# Antibody Fv designs against a putative Se/S carrier protein-like domain

The target is a putative Se/S carrier protein-like domain-containing protein from Lachnospiraceae.

Target sequence: MREKKEKLVVSFLTTTQAMAAEKYCQSNQIPGRLIPLPSEISAECGIAWCTGLEEEERICQVIQDGGIQATGIHRVYLYE

Starting Fv, numbered sequentially along each chain: VH: EVQLVESGGGLVQPGGSLRLSCAASGFTKISTRSHWVRQAPGKGLEWVGLILLFIPGTIYDPKFQDRATISADNSKNTAYLQMNSLRAEDTAVYYCARQTLNNVWYWGQGTLVTVSS VL: DIQMTQSPSSLSASVGDRVTITCRASRDISNYLNWYQQKPGKAPKVLIYYTDNLEEGVPSRFSGSGSGTDYTLTISSLQPEDFATYYCLQSYISPKTFGQGTKVEIK

Modelled complex:
């Protein structure tokens, strides 16, 4: 059974920044995955980082500490 | 010395709107979020929402989401709360608070909003 | 939403008494728990952040402890200036939520 769950989605300035964020999160054992940028956030093509709501504090820390050029953080309902 | 100064409170009729400002100065620690919290007379603290200060993003308590808007102007070190469709139950002191990297919240002195016919 | 249950709601104590206030979260908040003091007509003031870190300038009679869902603020020797209402705050997951407060009255 497929159902949507609320997820924390981080958008980035460039694909390179999205990949840097993935690498940084993996190094810090923060769960999540890269996804296509949801159309609810932007009509443009792109890549975003998707993680659980419980990771809010850690993902903010990673972005600041890693110097990651994120363009936003969003709550979006997505299929798991 | 850290200072947060709220302004924009006062008397508002039911159905009206409030627009509050929170000007920050004197912070030496990096601020990550600005929060709005309210306190009805004689009651406890109620979180309204936050805005991220280092990237775009807002999060609201669902009970306010349809009528509250939080914004910030980083060049002025100021956060704002707009809230529409006010009711008597929205009468409260509205505080802003700044959250630093170590999760400490520093609070302003508050501004009173009274919603009365 | 994470519910924060604070107890007691109020207490009366004498100067010099040891006072203990507890907060219980409805789920694990991973030590993202702060304690605030609010005096009548004033804004809340931080005492303890991240469970057990004392804010600079706060007297050492204040201490915090806990983990998981259960957290405690202790005042080791109550002073007249500690008459106030105390709140816990979880900052782990939005919406951020407060305990309902504990009013401490001096006999």

All structures and binding effects described here are computed, and none is measured.

## The CDR3 loops and the target's glutamates

The first trial combines heavy Leu101Gln in CDR-H3 with light Tyr92Arg in CDR-L3. The starting design has no reliable pose, so neither old residue has a known partner. Predicted affinity is higher, and this variant becomes the running best. Light Arg92 rests against target Glu54, while heavy Gln101 only brushes target Gln61. A positive side chain plausibly suits this glutamate-rich helix, although the trial cannot divide the credit.

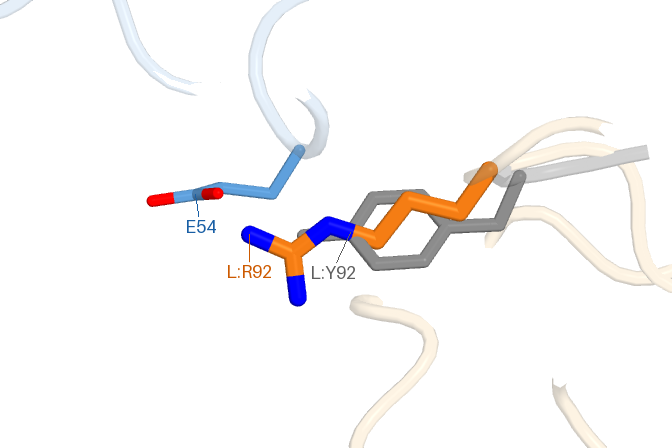
Light Tyr92Arg beside target Glu54, with the old side chain in gray, the new one in orange and target residues in blue. Only one of the repeated predictions is pictured each time, with dashes for its possible hydrogen bonds; a bond that most other predictions lack is treated as absent in the text.

Light Lys96Trp replaces a CDR-L3 lysine that forms salt bridges with target Glu56 and Glu57. It is predicted to be very harmful. The Fv no longer settles on the target, probably because a bulky, neutral ring cannot balance the carboxylates.

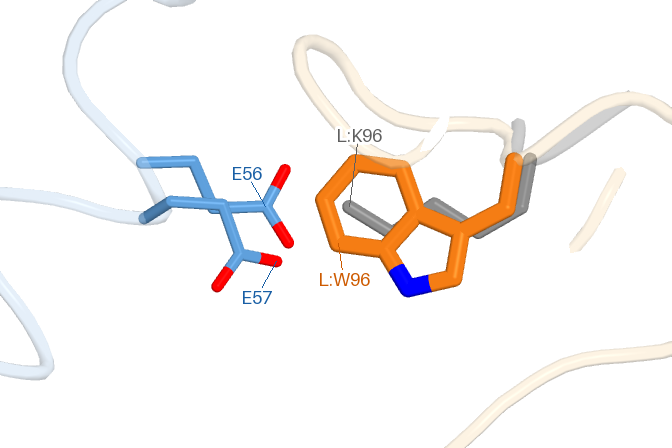
Light Lys96Trp laid onto the earlier design's pose, with target Glu56 and Glu57.

Light Lys96Leu puts a smaller hydrophobic residue in place of the same bridging lysine. Predicted affinity is far lower, again without a dependable pose. Since leucine fares like tryptophan, lost charge is a likelier explanation than bulk.

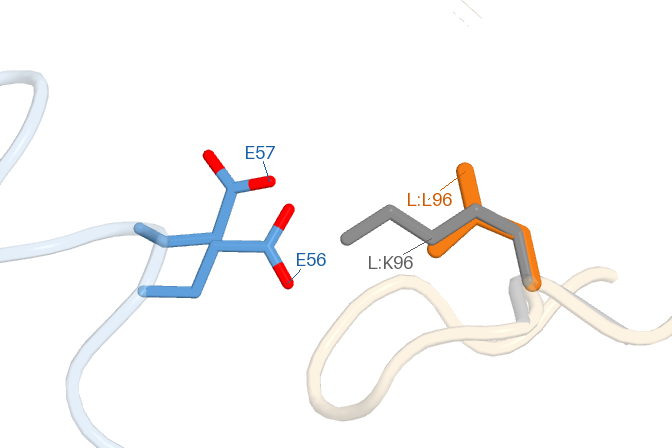
Light Lys96Leu laid onto the earlier design's pose, with target Glu56 and Glu57.

## The helix face and the neighboring strand

The next trial pairs heavy Phe54Ser with light Lys96Tyr. The phenylalanine, in CDR-H2, lies against Cys60, Ile63 and Gln64 of the target helix, and the lysine holds Glu56 and Glu57. The pair is predicted to be strongly harmful, and the binding mode becomes uncertain. Losing the lysine's charge could account for this alone, so the cost of serine is unknown.

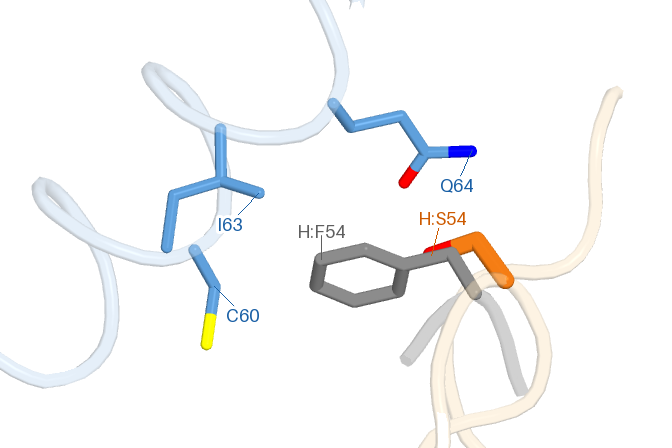
Heavy Phe54Ser laid onto the earlier design's pose, with target Cys60, Ile63 and Gln64.

Heavy Arg33Ala/Phe54Tyr alters that phenylalanine along with a CDR-H1 arginine, which forms salt bridges with target Glu56 and Glu57 and touches Cys60. The result is a much lower predicted affinity. No pose is clear enough to inspect. Alanine removes a positive partner of the glutamates, a likely cause, though tyrosine's added hydroxyl may also fit poorly against the helix.

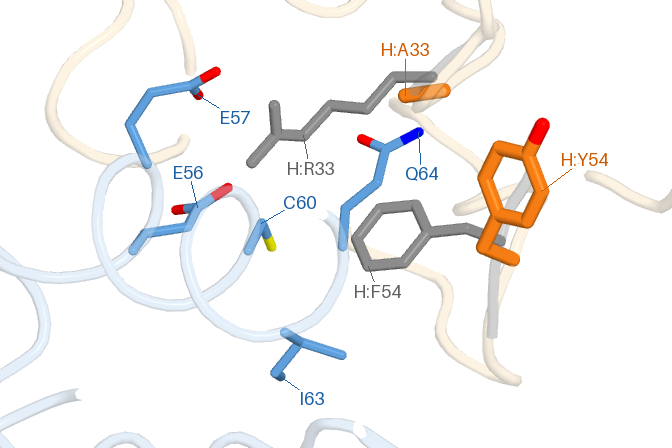
Heavy Arg33Ala/Phe54Tyr with target Glu56, Glu57, Cys60, Ile63 and Gln64.

Heavy Pro56Gly comes with light Ser94Arg. The proline sits against Thr71 on a target strand, while the serine hydrogen-bonds to target Glu56 and has backbone hydrogen bonds to Glu56 and Arg75. Together the mutations are predicted to be very harmful. The Fv cannot be placed with confidence. Glycine may loosen CDR-H2, and arginine may be too long for the serine's site, where it would also bring like charge near target Arg75.

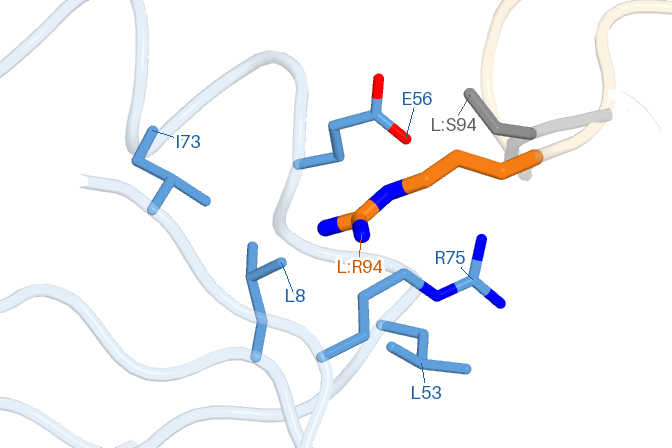
Light Ser94Arg laid onto the earlier design's pose, with target Leu8, Leu53, Glu56, Ile73 and Arg75.

Heavy Phe54Ile and light Ser94Ala change the ring on the target helix and the serine bonded to Glu56 and Arg75. Predicted affinity is far lower, with no trustworthy pose. Isoleucine offers less flat surface than phenylalanine, and alanine lacks a hydroxyl. Either could be responsible.

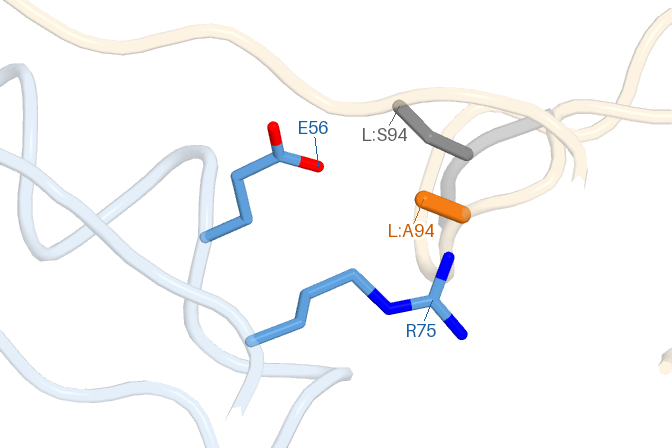
Light Ser94Ala with target Glu56 and Arg75.

Light Ser94Val changes that hydrogen-bonding serine alone. This too is predicted to be severely harmful, leaving the complex poorly defined. The serine therefore matters in its own right, and all the replacements tried fit the inference that target Glu56 favors a small side chain with a hydroxyl here.

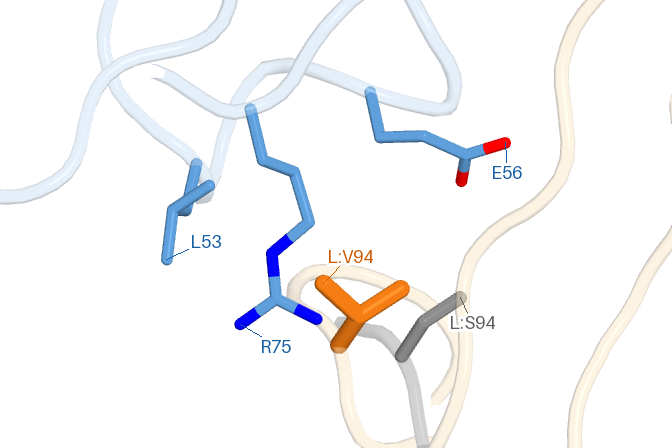
Light Ser94Val with target Leu53, Glu56 and Arg75.

## Around Glu54, Glu57 and Gln64

Light Tyr32Phe/Ser91Asn involves two neighbors of target Glu57: the CDR-L1 tyrosine leans on it, and the CDR-L3 serine just grazes it. Predicted affinity is lower, and the pose is no longer reliable. The missing tyrosine hydroxyl or the larger asparagine could be the cause, but the earlier contacts do not say which.

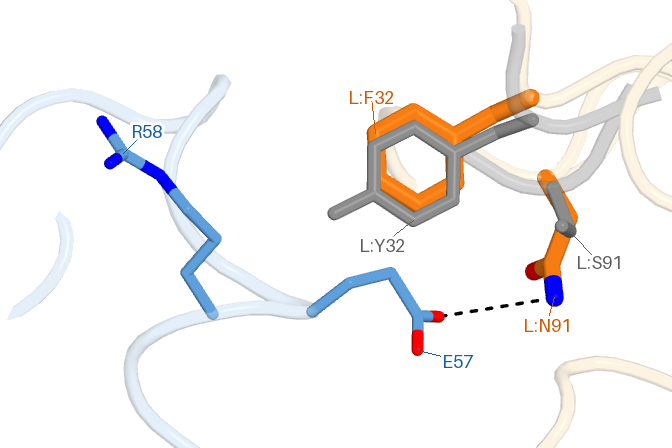
Light Tyr32Phe/Ser91Asn with target Glu57 and Arg58.

Heavy Lys29Ser/Ile30Lys shifts a positive charge one place along CDR-H1. Lys29 has no lasting contact with the target, and Ile30 only skims target Gln64. The pair is predicted to be helpful and joins the running best. Ser29 and Lys30 touch about as little as their predecessors, but heavy Gln101 gains a hydrogen bond to target Asp65. The benefit may be indirect, and neither mutation can be singled out.

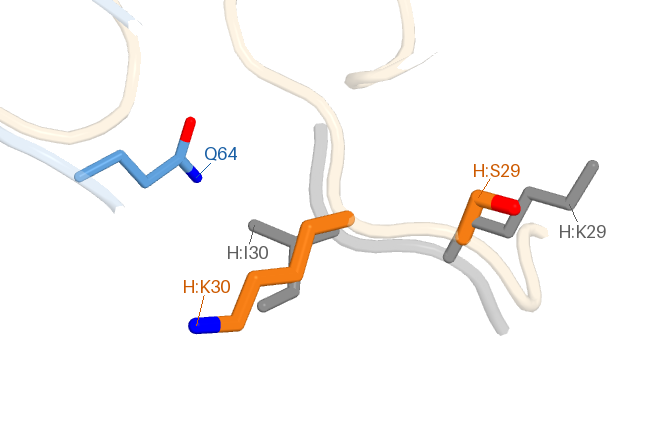
Heavy Lys29Ser/Ile30Lys with target Gln64.

Light Arg92Tyr restores the starting residue where arginine now lies against target Glu54 and hydrogen-bonds to its backbone. The reversal is predicted to be harmful. Tyrosine keeps the packing but loses that bond, and the link from heavy Gln101 to Asp65 also disappears. This isolates a benefit of arginine, probably from its hydrogen bonding and its charge.

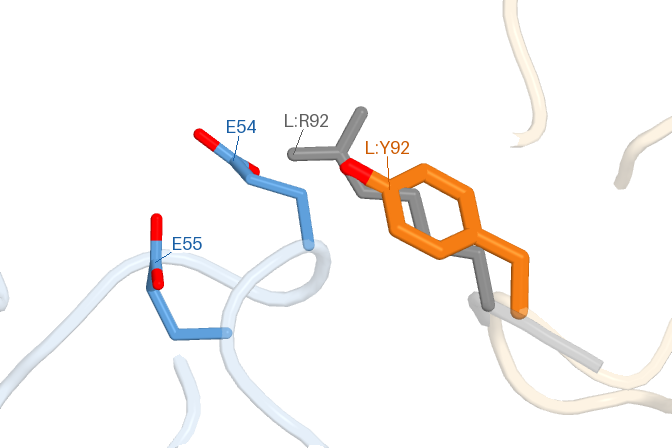
Light Arg92Tyr with target Glu54 and Glu55.

Light Tyr32His shrinks the ring that leans on target Glu57. Predicted affinity comes out lower. Histidine hardly reaches the glutamate, and heavy Gln101 loses its bond to Asp65. The full length of tyrosine seems useful, which would also fit the earlier phenylalanine variant.

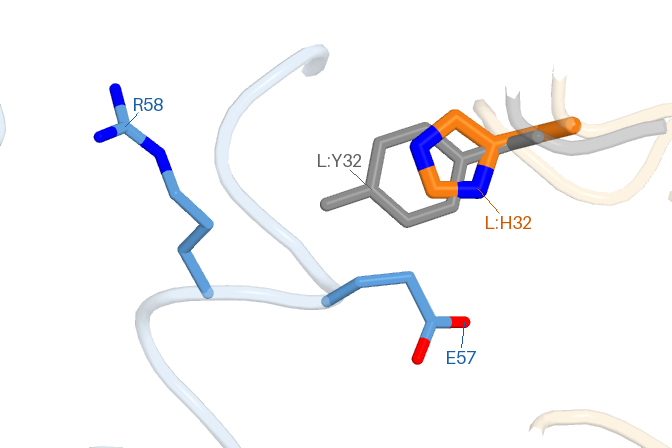
Light Tyr32His with target Glu57 and Arg58.

Light Ser91Asp adds a negative charge where serine is in faint contact with target Glu57. It is predicted to be harmful. Aspartate's contact is equally faint, but heavy Gln99 and Gln101 lose their hydrogen bonds to Glu57 and Asp65, and light Arg92 stops packing against Glu54. New contacts from heavy Thr32 to target Gln64 and heavy Ile55 to target Thr71 do not compensate. Charge repulsion is plausible, as is crowding, which could also apply to asparagine.

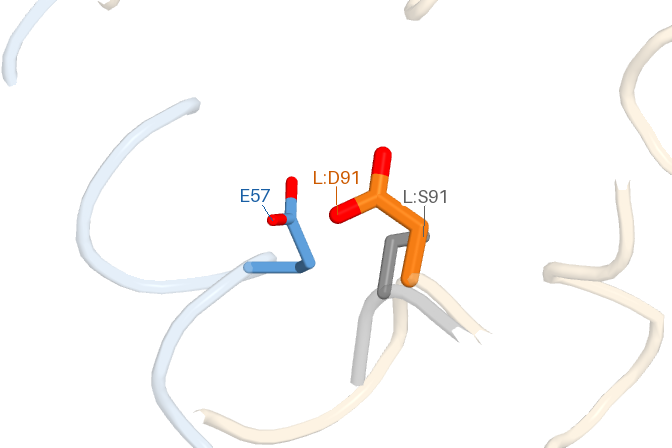
Light Ser91Asp with target Glu57.

Heavy Gln101Leu is tried with light Lys96Arg. The glutamine lies against target Gln64 and hydrogen-bonds to Asp65, and the lysine bridges Glu56 and Glu57. This variant has lower predicted affinity. Arginine preserves the salt bridges, and a pose survives, unlike with the neutral replacements. However, light Ser94 loses its backbone bond to Glu56, and leucine only brushes target Gln61 and Gln64. The cost may come from arginine's bulk, the lost amide, or both.

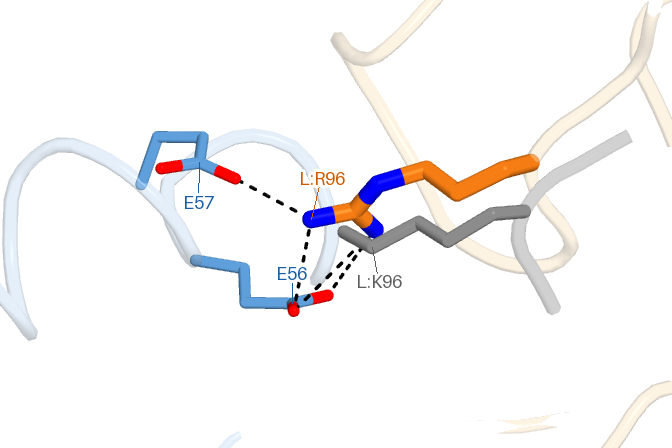
Light Lys96Arg with target Glu56 and Glu57.

## CDR-H1 and CDR-H2

Heavy Lys30His/Pro56His replaces a lysine that skims target Gln64 and the proline against target Thr71. The pair is predicted to be harmless but brings no clear gain, so the running best stands. Neither histidine keeps a steady contact. Heavy Phe54 leaves target Cys60 and Ile63, and heavy Ile55 leaves Ile73. In exchange, heavy Arg33 hydrogen-bonds to Gln64, while heavy Leu52 and Ile59 meet Cys60 and Glu56, respectively. The gains and losses appear to cancel.

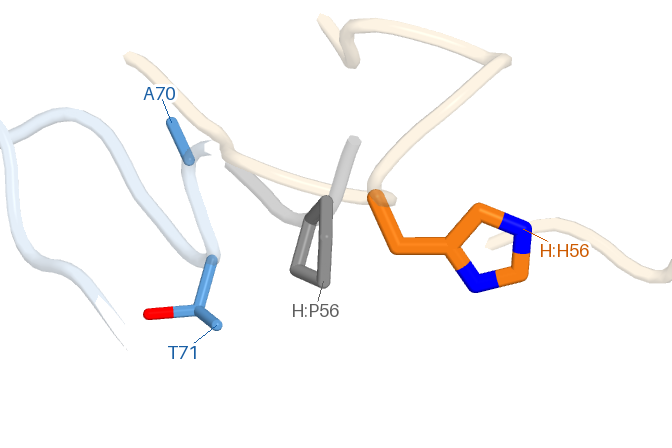
Heavy Pro56His with target Ala70 and Thr71.

Heavy Arg33Lys keeps the charge of the residue that bridges target Glu56 and Glu57 and touches Cys60. Predicted affinity is much higher, and the mutation is carried forward. Lysine retains the salt bridges and gives up Cys60. Heavy Ser31 gains a backbone hydrogen bond to target Gln64 and heavy Pro56 reaches Gly72, while heavy Ile55 loses Ile63. The slimmer side chain may let the loops seat better while still supplying the charge that alanine lacked.

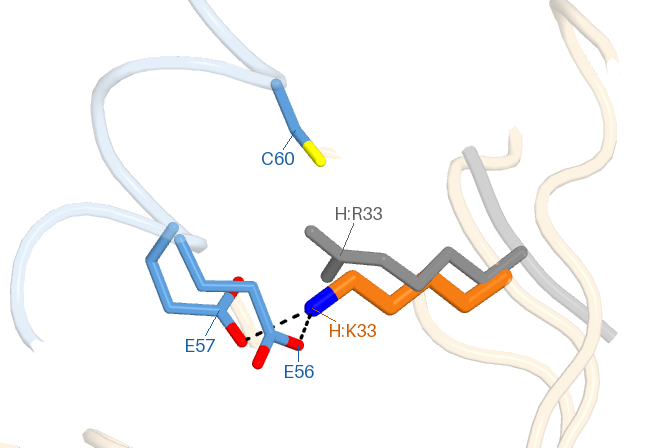
Heavy Arg33Lys with target Glu56, Glu57 and Cys60.

## The interface as a whole

The best design carries heavy Lys29Ser/Ile30Lys/Arg33Lys/Leu101Gln and light Tyr92Arg. It has a confidently modelled interface and far higher predicted affinity than the start.

Final Fv: VH: EVQLVESGGGLVQPGGSLRLSCAASGFTSKSTKSHWVRQAPGKGLEWVGLILLFIPGTIYDPKFQDRATISADNSKNTAYLQMNSLRAEDTAVYYCARQTQNNVWYWGQGTLVTVSS VL: DIQMTQSPSSLSASVGDRVTITCRASRDISNYLNWYQQKPGKAPKVLIYYTDNLEEGVPSRFSGSGSGTDYTLTISSLQPEDFATYYCLQSRISPKTFGQGTKVEIK

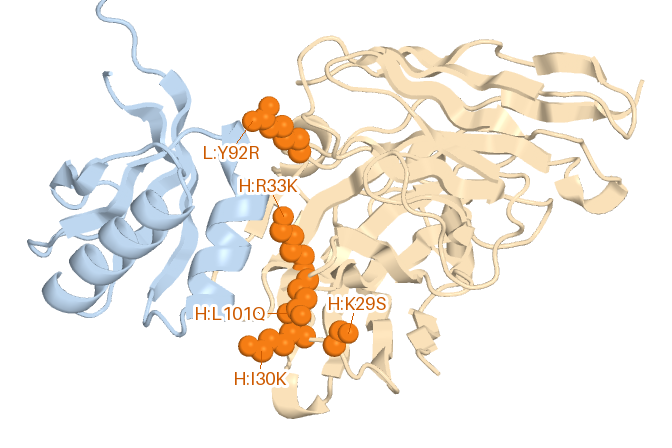
The final complex, with the target in pale blue, the Fv in pale orange and side chains that differ from the start as orange spheres.

The predictions favor positive charge from both chains at target Glu56 and Glu57. Lysine is the best residue tried at heavy 33 and light 96, with the advantage over arginine isolated only at heavy 33. Around these, they favor serine at light 94 for Glu56 and Arg75, arginine at light 92 for Glu54, and tyrosine at light 32 for Glu57, which heavy Gln99 also hydrogen-bonds.

Farther along, the modelled interface uses heavy Phe54 to cover target Cys60, Ile63 and Gln64, though that ring is never changed alone. Heavy residues 30 to 32 also meet Gln64. Hydrophobic heavy Leu52, Ile55, Pro56 and Ile59 line the target from Ala70 to Arg75, with Pro56 bonding backbone to backbone with Ile73.

The predictions disfavor neutral replacements for the bridging lysines, loss of the small hydroxyl side chain at light 94, a shorter ring at light 32, and an acidic residue at light 91 beside target Glu57.